# Side-chain swaps in an antibody Fv against an Enterobacteriaceae cytoplasmic protein

Target, a cytoplasmic protein from Enterobacteriaceae: MEKMGDSLPIILDKAVDFMASTQAFKEYMKQSSVSEHIPEDIPDEKVFFYIQRLNYYRSIYHPIGK

Starting Fv, with VH and VL each numbered sequentially: VH: QITLKESGPTLVKPTQTLTLTCTFSGFKLNKGFDVLSWIRQPPGKALEWLASILGNRELPNNPSLKSRLTVTKDTSKNQVVLTMTNMDPVDTATYYCARMDLILWEDDGDDVWGQGTLVTVSS VL: DIQMTQSPSSLSTSVGDRVTITCRASQGIYDALAWYQQKPGKAPKLLIYAISNLHSGVASRFSGSGSGTDFTFTISSLQPEDVATYFCQQLVNSPLTFGQGTKLEIK

Predicted structure:
Amino acid sequence: MEKMGDSLPIILDKAVDFMASTQAFKEYMKQSSVSEHIPEDIPDEKVFFYIQRLNYYRSIYHPIGK
Amino acid sequence: QITLKESGPTLVKPTQTLTLTCTFSGFKLNKGFDVLSWIRQPPGKALEWLASILGNRELPNNPSLKSRLTVTKDTSKNQVVLTMTNMDPVDTATYYCARMDLILWEDDGDDVWGQGTLVTVSS
Amino acid sequence: DIQMTQSPSSLSTSVGDRVTITCRASQGIYDALAWYQQKPGKAPKLLIYAISNLHSGVASRFSGSGSGTDFTFTISSLQPEDVATYFCQQLVNSPLTFGQGTKLEIK
């Protein structure tokens, strides 16, 4: 269901997912502390989605501390 | 080591205001991914998420309850307080506070729930 | 709001049997799905997150699969201690909704 012409809610989901992927990758590349912050531009209704996606990407990249 | 316990009245009358306190230990609820949630379960029915509070961000409550819910925290007392106005018999449920560890990075934390407290709303 | 519908609502089977419970979302939820176990008189316990990942300390007889809107929870060989109610939860969108639960019993 994530094809070209998706509705605005699906486009928002993709943006949140991209933000989580980007954050996990930056943690991996920098070998710095794991973020303890949820970006303020994540909509309130998507905070749990962001966290769950961040956890998924962290498990793929294996940031320092595991 | 992480514990949570709900406290408050077990019987309220319709129209009264319910105040429940979640007292926790083993974490401070001051980090961005420290999540404490209120969830209720009417007898024999599905679980219903009510509200969540994070260490550095407050989220809107479940819209099905509109402005009846208020959740506040007092980190100096390790407490989170749920206030629910205009109680009705349909609000009879077991109320849980829970630390939902939404960052499940290999053995990095646990999903921990309080034992729950049954609140009965009857005249 | 995203509705989560479980099937069956109750199930009675024998020790050693394979158990399958399904969960259907009213719209796509990607992989933002968790499964919980709740024993009588107890709070729920997380078993599986992100469709198929076992939470720490969870027995390997539990598994999850699915995608999009249709998800499956499986117990490969039922044990006496698995008597409980099982339910799914979506984590795509607030309010975070749960399935109505599946009560599992042993004949």
């Amino acid at each position: 269901m994530e094809k070209m012409g998706d509705s605005l809610p699906i486009i928002l989901d993709k943006a949140v997912d991209f933000m989580a992927s980007t954050q996990a990758f930056k943690e991996y590349m920098k070998q710095s502390s794991v973020s303890e912050h949820i970006p303020e531009d994540i909509p309130d209704e998507k905070v749990f989605f962001y966290i769950q996606r961040l956890n998924y990407y962290r498990s793929i990249y294996h940031p320092i501390g595991k | 080591q992480i514990t949570l316990k709900e406290s408050g009245p077990t019987l309220v009358k319709p129209t009264q205001t319910l105040t429940l306190t979640c007292t926790f230990s083993g974490f401070k609820l001051n980090k961005g991914f420290d999540v404490l949630s209120w969830i209720r379960q009417p007898p024999g029915k599905a679980l219903e998420w009510l509200a969540s509070i994070l260490g550095n961000r407050e989220l809107p409550n479940n819209p099905s309850l509109k402005s009846r819910l208020t959740v506040t925290k007092d980190t100096s007392k390790n407490q989170v307080v749920l206030t629910m106005t205009n109680m009705d018999p349909v609000d009879t449920a077991t109320y849980y506070c829970a630390r939902m560890d939404l960052i499940l990075w290999e053995d990095d934390g646990d999903d921990v729930w309080g034992q729950g407290t049954l609140v009965t709303v009857s005249s | 709001d995203i509705q989560m519908t479980q099937s069956p609502s109750s199930l009675s089977t024998s020790v050693g049997d394979r158990v399958t419970i399904t969960c259907r979302a009213s719209q796509g939820i990607y992989d933002a799905l968790a499964w919980y176990q709740q024993k009588p008189g107890k709070a729920p316990k997380l078993l599986i997150y992100a469709i198929s990942n076992l939470h720490s300390g969870v027995a390997s007889r539990f598994s999850g699969s699915g995608s999009g809107t249709d998800f499956t929870f499986t117990i490969s060989s039922l044990q006496p201690e698995d008597v409980a109610t099982y339910f799914c939860q979506q984590l795509v969108n607030s309010p975070l909704t749960f399935g109505q639960g599946t009560k599992l019993e042993i004949k």

Every structure here, and every gain, loss or tie in binding, is a computational estimate rather than a measurement.

## Candidate 1: VL Tyr30Lys

The VL Tyr30Lys variant shows essentially unchanged predicted binding. Tyrosine in CDR-L1 hydrogen-bonds to target Asp13, whereas lysine forms a salt bridge with target Asp17, and both rest against target Phe49. One polar contact apparently pays for another, and the starting design remains the incumbent, the best so far.

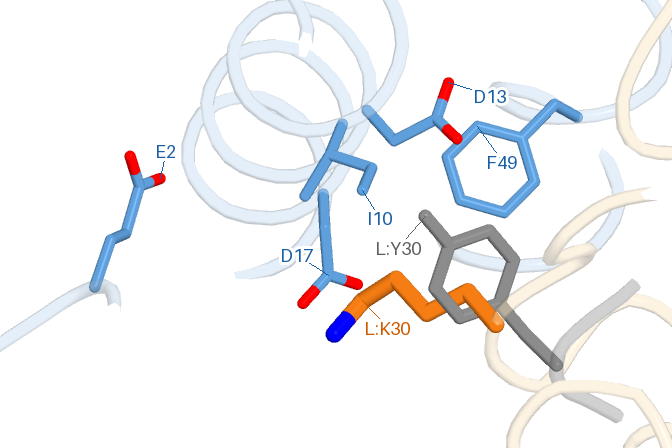
VL Tyr30Lys near target Asp13, Asp17 and Phe49, with the old side chain gray, the new one orange and target residues blue. Dashes in these pictures mark polar contacts in a single prediction; the text goes by what most predictions agree on, which may be fewer bonds.

## Candidate 2: VH Phe33His and Glu58Arg

There is reason to expect that VH Phe33His with Glu58Arg makes binding neither stronger nor weaker. In CDR-H1, phenylalanine covers target Glu36, Ile38, Ile51 and Leu54, while histidine keeps only Glu36. VH position 58 merely grazes target Asp44 with either charge. New packing of VH Ile103 against target Asn55 may offset the loss.

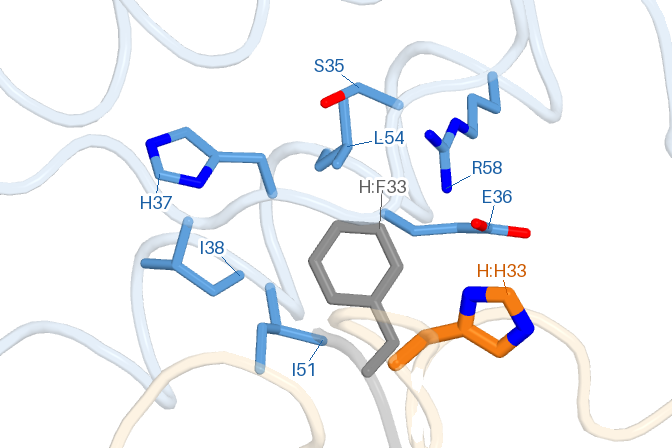
VH Phe33His beside target Glu36, Ile38, Ile51 and Leu54.

## Candidate 3: VH Asp107Gly

The binder bearing VH Asp107Gly is predicted to outperform the incumbent, and replaces it. Neither residue at this CDR-H3 position holds the target steadily. Elsewhere, the VH Leu102 backbone gains a hydrogen bond to target Asn55, while VL loses bonds to target Asp13, Glu45 and Lys46. Glycine may let the loop settle differently, but the contacts do not explain the gain.

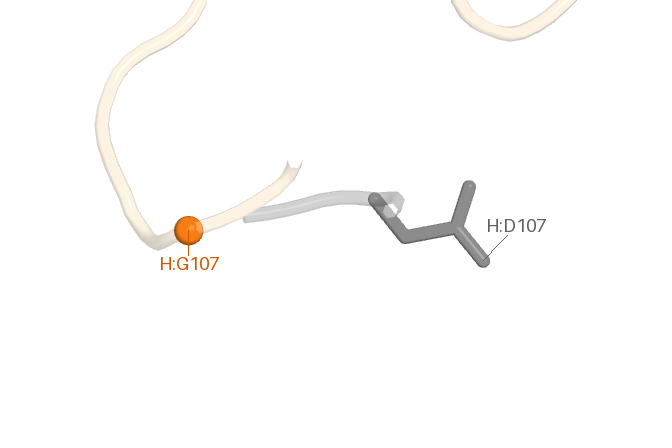
VH Asp107Gly, with the old binder laid onto the new pose and no target residue near enough to draw.

## Candidate 4: VL Ala32Gln

Next comes VL Ala32Gln, which is modelled to bind about as strongly as the incumbent. Both side chains lie against target Gln52, and the added amide finds no hydrogen-bond partner on the target.

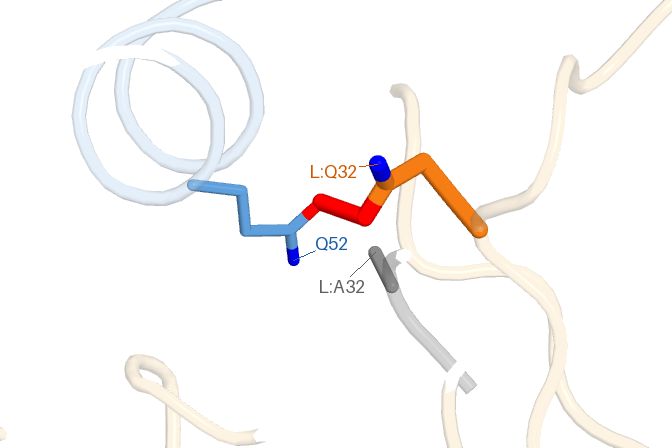
VL Ala32Gln beside target Gln52.

## Candidate 5: VH Trp105Asn and VL Leu91Ser

In the computed complex, VH Trp105Asn with VL Leu91Ser is an affinity-neutral change. Asparagine gives up the tryptophan's packing against target Asn55 and Arg58. Serine, replacing a leucine that only brushes target Phe48, hydrogen-bonds to target Gln52. The effects may cancel, or both may be small.

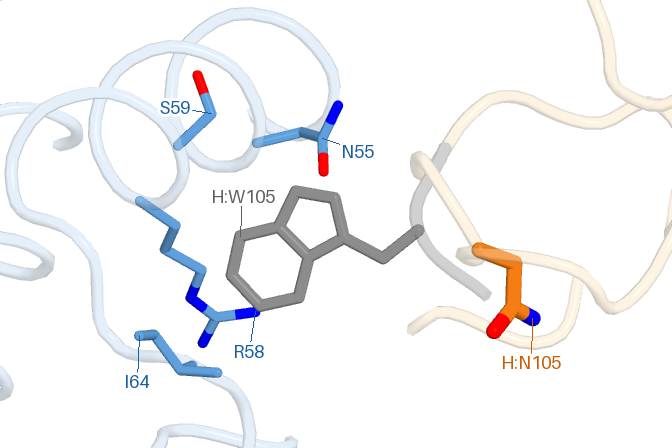
VH Trp105Asn near target Asn55, Arg58 and Ser59.

## Candidate 6: VH Arg57Leu, VL Leu91Phe and VL Leu96Val

VH Arg57Leu, VL Leu91Phe and VL Leu96Val make the binder inferior to the incumbent in predicted binding. The CDR-H2 arginine forms a salt bridge with target Asp44 and hydrogen-bonds to the target backbone at Pro39 and Ile42. Leucine can do neither and simply touches target Ile38. VL Phe91 reaches target Gln52, VL Val96 retains target Phe48, and the pose shifts. Losing the arginine's network is a plausible cause, though no swap is isolated.

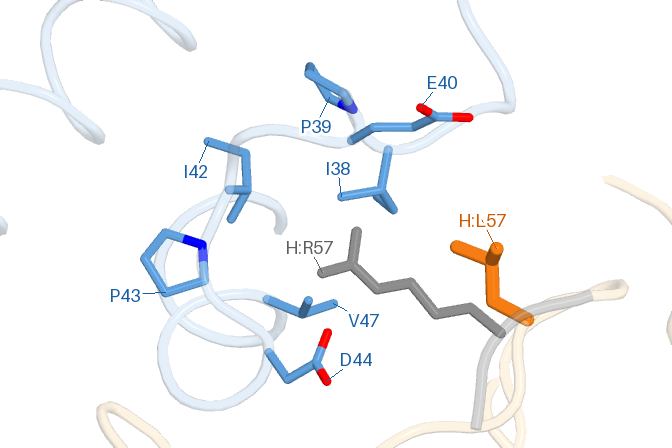
VH Arg57Leu near target Ile38, Pro39, Ile42 and Asp44.

## Candidate 7: VH Leu104Ile and Trp105Arg

The variant with VH Leu104Ile and Trp105Arg shows about the same computed binding as the incumbent. Isoleucine preserves the leucine's contact with target Asn55, but arginine finds no lasting partner. Again the tryptophan's packing seems dispensable.

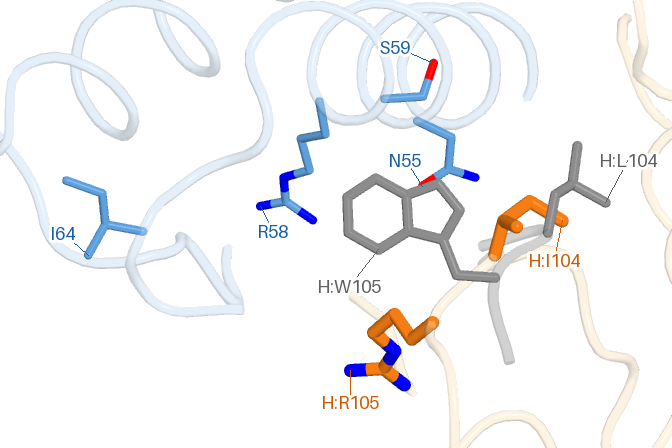
VH Leu104Ile and Trp105Arg near target Asn55 and Arg58.

## Candidate 8: VH Pro60Gly

VH Pro60Gly is expected to neither strengthen nor weaken binding. Proline leans on target Asp44 and glycine loses that contact, which suggests it contributes little.

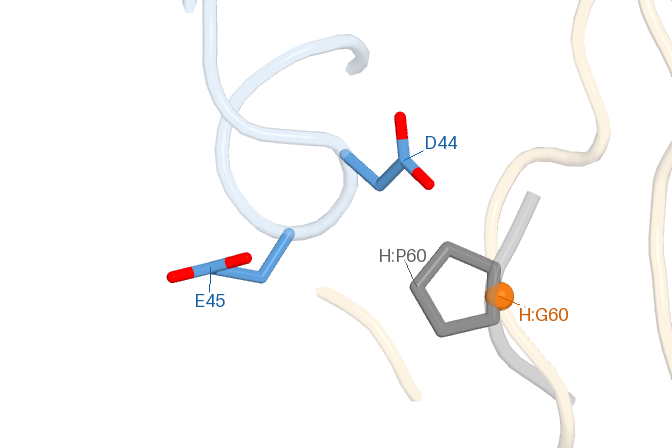
VH Pro60Gly beside target Asp44 and Glu45.

## Candidate 9: VH Phe33Arg, VL Tyr30His and VL Asn93Gly

The binder bearing VH Phe33Arg, VL Tyr30His and VL Asn93Gly is predicted to perform like the incumbent. Arginine trades the phenylalanine's hydrophobic contacts for a salt bridge and a backbone hydrogen bond with target Glu36, perhaps an even exchange. Histidine keeps target Phe49 but releases Arg53. Glycine replaces an asparagine that, in this incumbent, only skims the target.

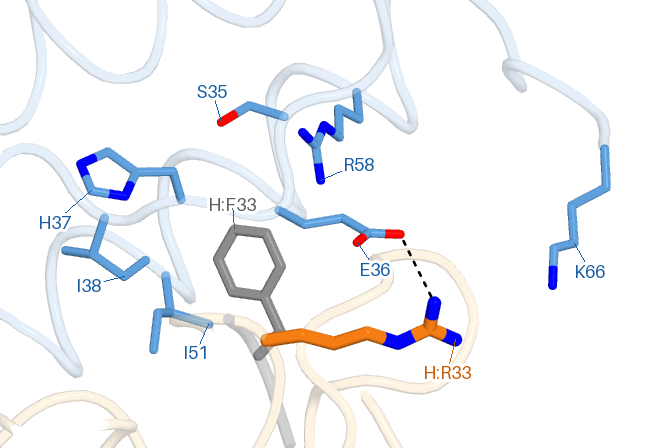
VH Phe33Arg near target Glu36, Ile38 and Ile51.

## Candidate 10: VH Ile103Phe

With VH Ile103Phe, the binder is modelled to hold the target about as tightly as the incumbent does. The larger ring turns a glancing contact with target Ile51 into real packing, while VL Tyr30 leaves target Arg53. Extra hydrophobic bulk here seems to bring no net benefit.

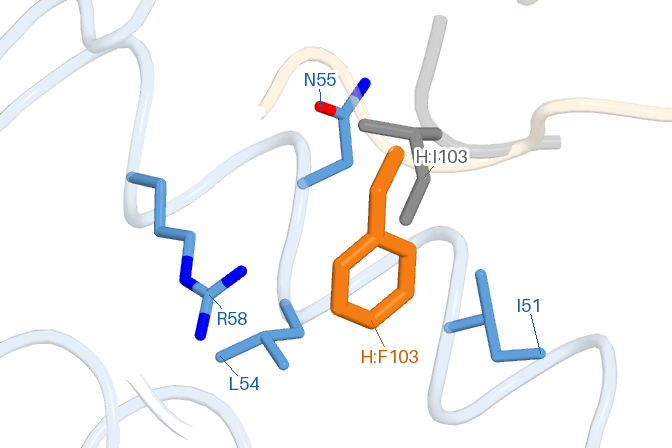
VH Ile103Phe near target Ile51, Leu54 and Asn55.

## Candidate 11: VL Asp31Ser and Leu91Ala

VL Asp31Ser with Leu91Ala is computed to be affinity-neutral. Serine drops the aspartate's hydrogen bond to target Gln52, and alanine, like leucine, makes only faint contact around target Phe48. Neither original side chain appears essential.

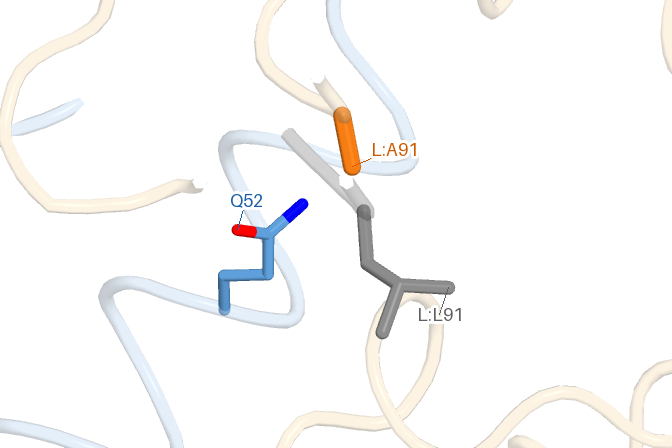
VL Leu91Ala beside target Gln52.

## Candidate 12: VH Leu102Asp and VL Ala32Phe

In predicted binding, VH Leu102Asp and VL Ala32Phe make the binder superior to the incumbent, and both are carried forward. Aspartate loses the leucine's packing against target Phe48 and its backbone bond to Asn55. Phenylalanine spans target Phe49 and Gln52, where alanine reaches only Gln52. Since glutamine at VL position 32 neither reaches Phe49 nor helps, aromatic packing is an attractive explanation, but the two swaps share the credit.

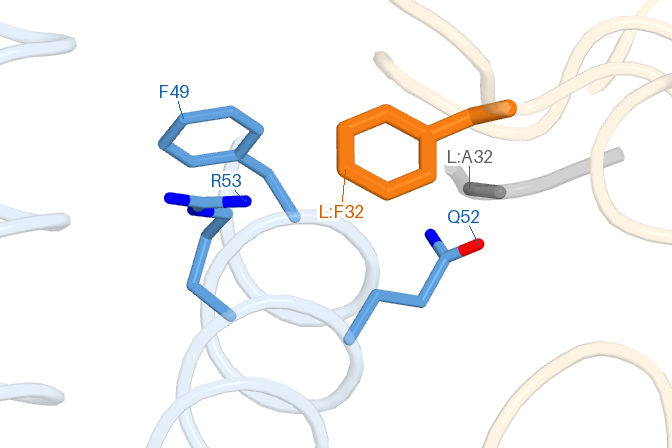
VL Ala32Phe beside target Phe49, Gln52 and Arg53.

## Candidate 13: VH Gly55Lys, VH Asp108Phe and VL Ser94Leu

The variant with VH Gly55Lys, VH Asp108Phe and VL Ser94Leu shows improved predicted binding and becomes the incumbent. Neither old VH residue has a stable target contact. Now lysine forms a salt bridge with target Glu36, while phenylalanine covers target Phe48, Ile51 and Gln52 and bonds to Gln52 through its backbone. Leucine keeps the serine's backbone bond with target Glu45 and also reaches Phe48. Nonpolar burial and charge pairing may both help, though their shares are unknown.

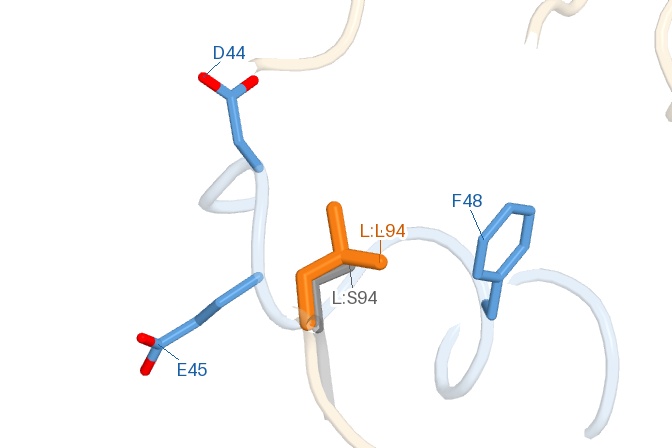
VL Ser94Leu beside target Asp44, Glu45 and Phe48.

## Candidate 14: VL Asn93Tyr

There is reason to expect that VL Asn93Tyr makes binding much weaker. In this incumbent, the CDR-L3 asparagine hydrogen-bonds to target Lys46; tyrosine bonds to target Asp13 instead. VL Leu94 loses its backbone bond with target Glu45, and VH Phe108 loses its contact with target Phe48 and its bond to Gln52. The bulky ring probably unsettles the surrounding fit.

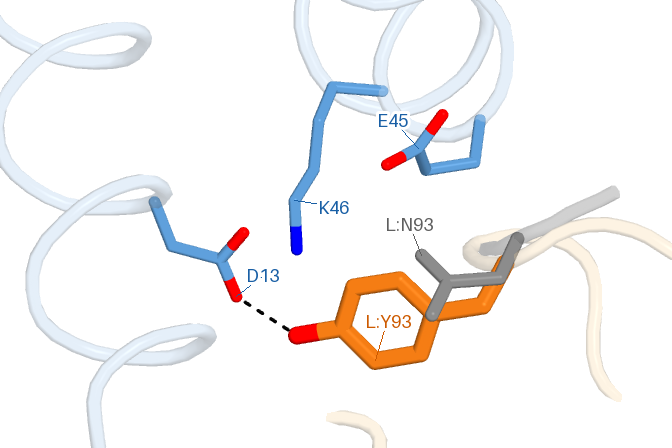
VL Asn93Tyr near target Asp13, Glu45 and Lys46.

## Candidate 15: VL Leu94Arg

The binder bearing VL Leu94Arg is predicted to underperform the incumbent by a wide margin. Arginine keeps the backbone bond with target Glu45 but abandons Phe48. It lies along target Asp44 and Glu45 without forming a salt bridge, so the swap seems to sacrifice hydrophobic packing for a poorly satisfied charge.

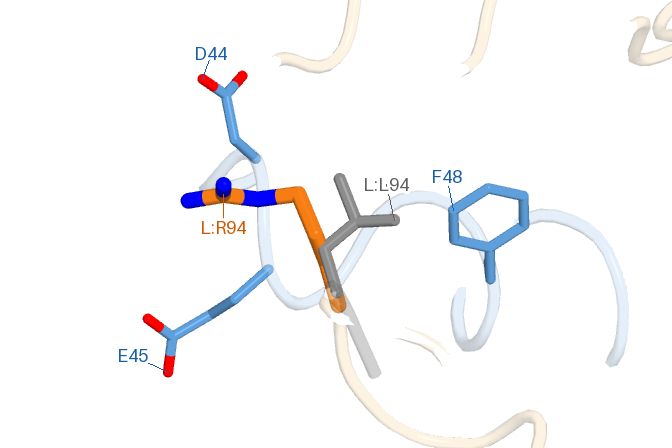
VL Leu94Arg beside target Asp44, Glu45 and Phe48.

## Candidate 16: VH Gly32Leu, Leu54Val and Glu106Lys

Consider VH Gly32Leu, Leu54Val and Glu106Lys together. This binder is modelled to bind more weakly than the incumbent. VH Leu32 exchanges the glycine's backbone bond to target Glu36 for packing against Ile38 and Ile51. It may crowd VH Phe33, which loses target Glu36, Ile38 and Leu54. The shorter valine scarcely reaches target Phe48, and VH position 106 has no steady contact either way. No single swap can be blamed.

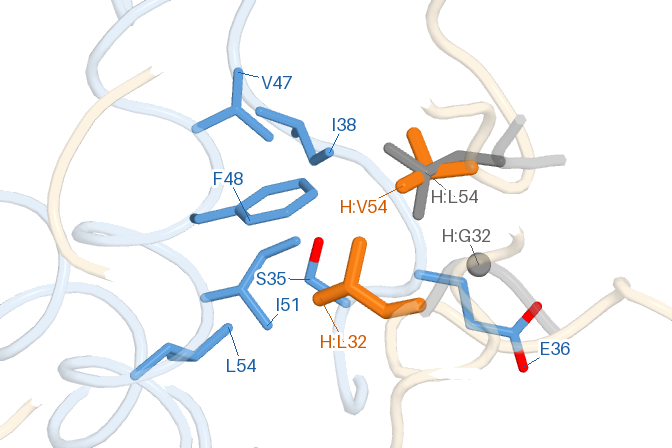
VH Gly32Leu and Leu54Val near target Glu36, Ile38, Phe48 and Ile51.

## Candidate 17: VH Leu54Val, VH Asp102Leu and VL Val92Leu

In the computed complex, combining VH Leu54Val, VH Asp102Leu and VL Val92Leu sharply reduces affinity. VH Val54 again falls short of target Phe48, while VL position 92 keeps target Phe49. VH Asp102 by now hydrogen-bonds to target Asn55; the restored leucine does so through its backbone and also covers target Phe48 and Ile51. VH Phe108 loses those same two residues, suggesting competition for one patch, although the swaps are not separated.

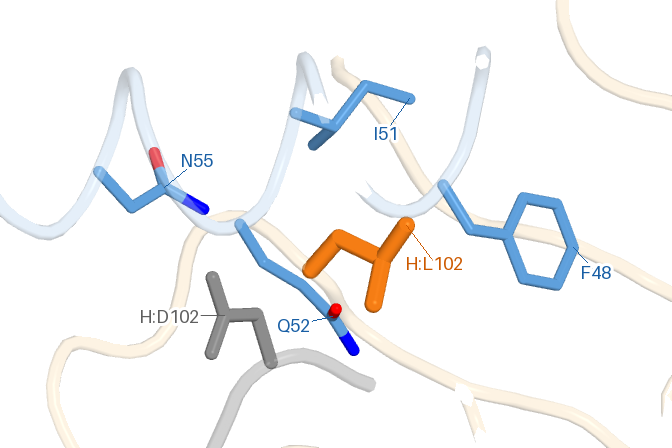
VH Asp102Leu near target Phe48, Ile51, Gln52 and Asn55.

## Candidate 18: VH Asn56Arg, VH Arg57Val and VL Tyr30Val

VH Asn56Arg, VH Arg57Val and VL Tyr30Val are expected to make the binder far inferior to the incumbent. VH Arg56 loses the asparagine's bond to the backbone of target Glu36. VH Val57 keeps target Ile38 but forfeits Val47, the Asp44 salt bridge and the bonds to Pro39 and Ile42. VL Val30 keeps target Phe49 but loses Asp13. Stripping these polar links probably explains the drop, and an arginine one position earlier does not restore them.

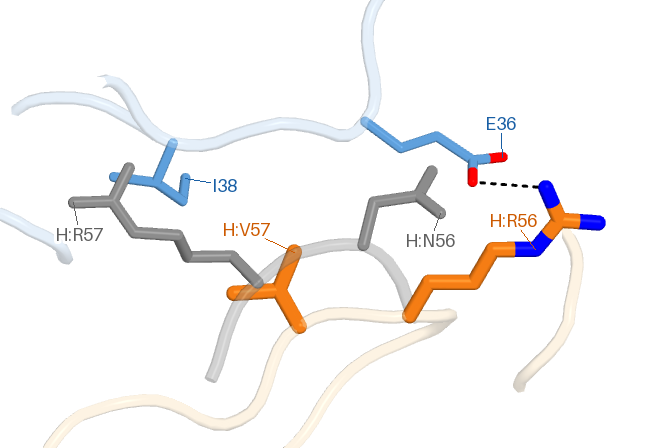
VH Asn56Arg and Arg57Val near target Glu36 and Ile38, with the old binder laid onto the new pose.

## The resulting design

Candidate 13 is the overall best, carrying VH Gly55Lys, Leu102Asp, Asp107Gly and Asp108Phe with VL Ala32Phe and Ser94Leu. It is predicted to bind far better than the start, with moderate confidence in the modelled interface.

Its sequence: VH: QITLKESGPTLVKPTQTLTLTCTFSGFKLNKGFDVLSWIRQPPGKALEWLASILKNRELPNNPSLKSRLTVTKDTSKNQVVLTMTNMDPVDTATYYCARMDDILWEGFGDDVWGQGTLVTVSS VL: DIQMTQSPSSLSTSVGDRVTITCRASQGIYDFLAWYQQKPGKAPKLLIYAISNLHSGVASRFSGSGSGTDFTFTISSLQPEDVATYFCQQLVNLPLTFGQGTKLEIK

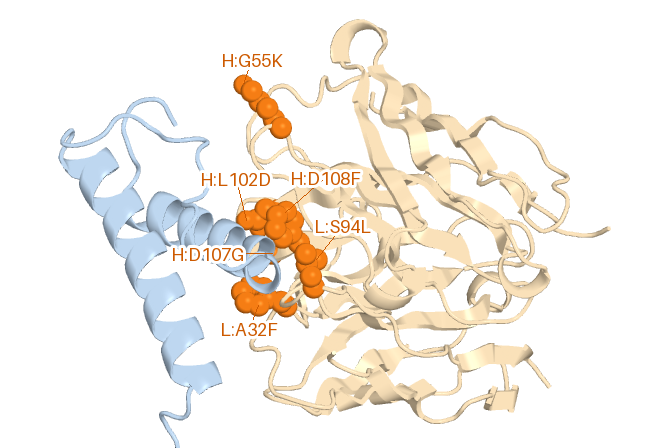
The whole final complex, with the target pale blue, the binder pale orange and side chains that differ from the start as orange spheres.

## What this target wants from a binder

The predictions favor nonpolar cover for the target's helical patch of Phe48, Phe49 and Ile51, together with neighboring Gln52. Aromatic rings at VH 108 and VL 32 and leucines at VL 94 and VH 54 supply it. Of these preferences, only leucine at VL 94 is supported by a single swap; the others rest on grouped changes.

Around that patch, they favor well-placed polar groups: VH Arg57 for target Asp44 and the nearby backbone, VH Lys55 and Asn56 for target Glu36, and the compact VL Asn93 for target Lys46. Glycine is preferred to aspartate at VH 107 despite making no steady contact. VH 33, 60, 103 and 105 appear more tolerant, at least in the earlier incumbents.

The predictions argue against tyrosine at VL 93 and arginine at VL 94. Less directly, they disfavor aliphatic residues at VH 57, bulk at VH 32, a shorter side chain at VH 54, and leucine at VH 102 once VH Phe108 occupies the same surface.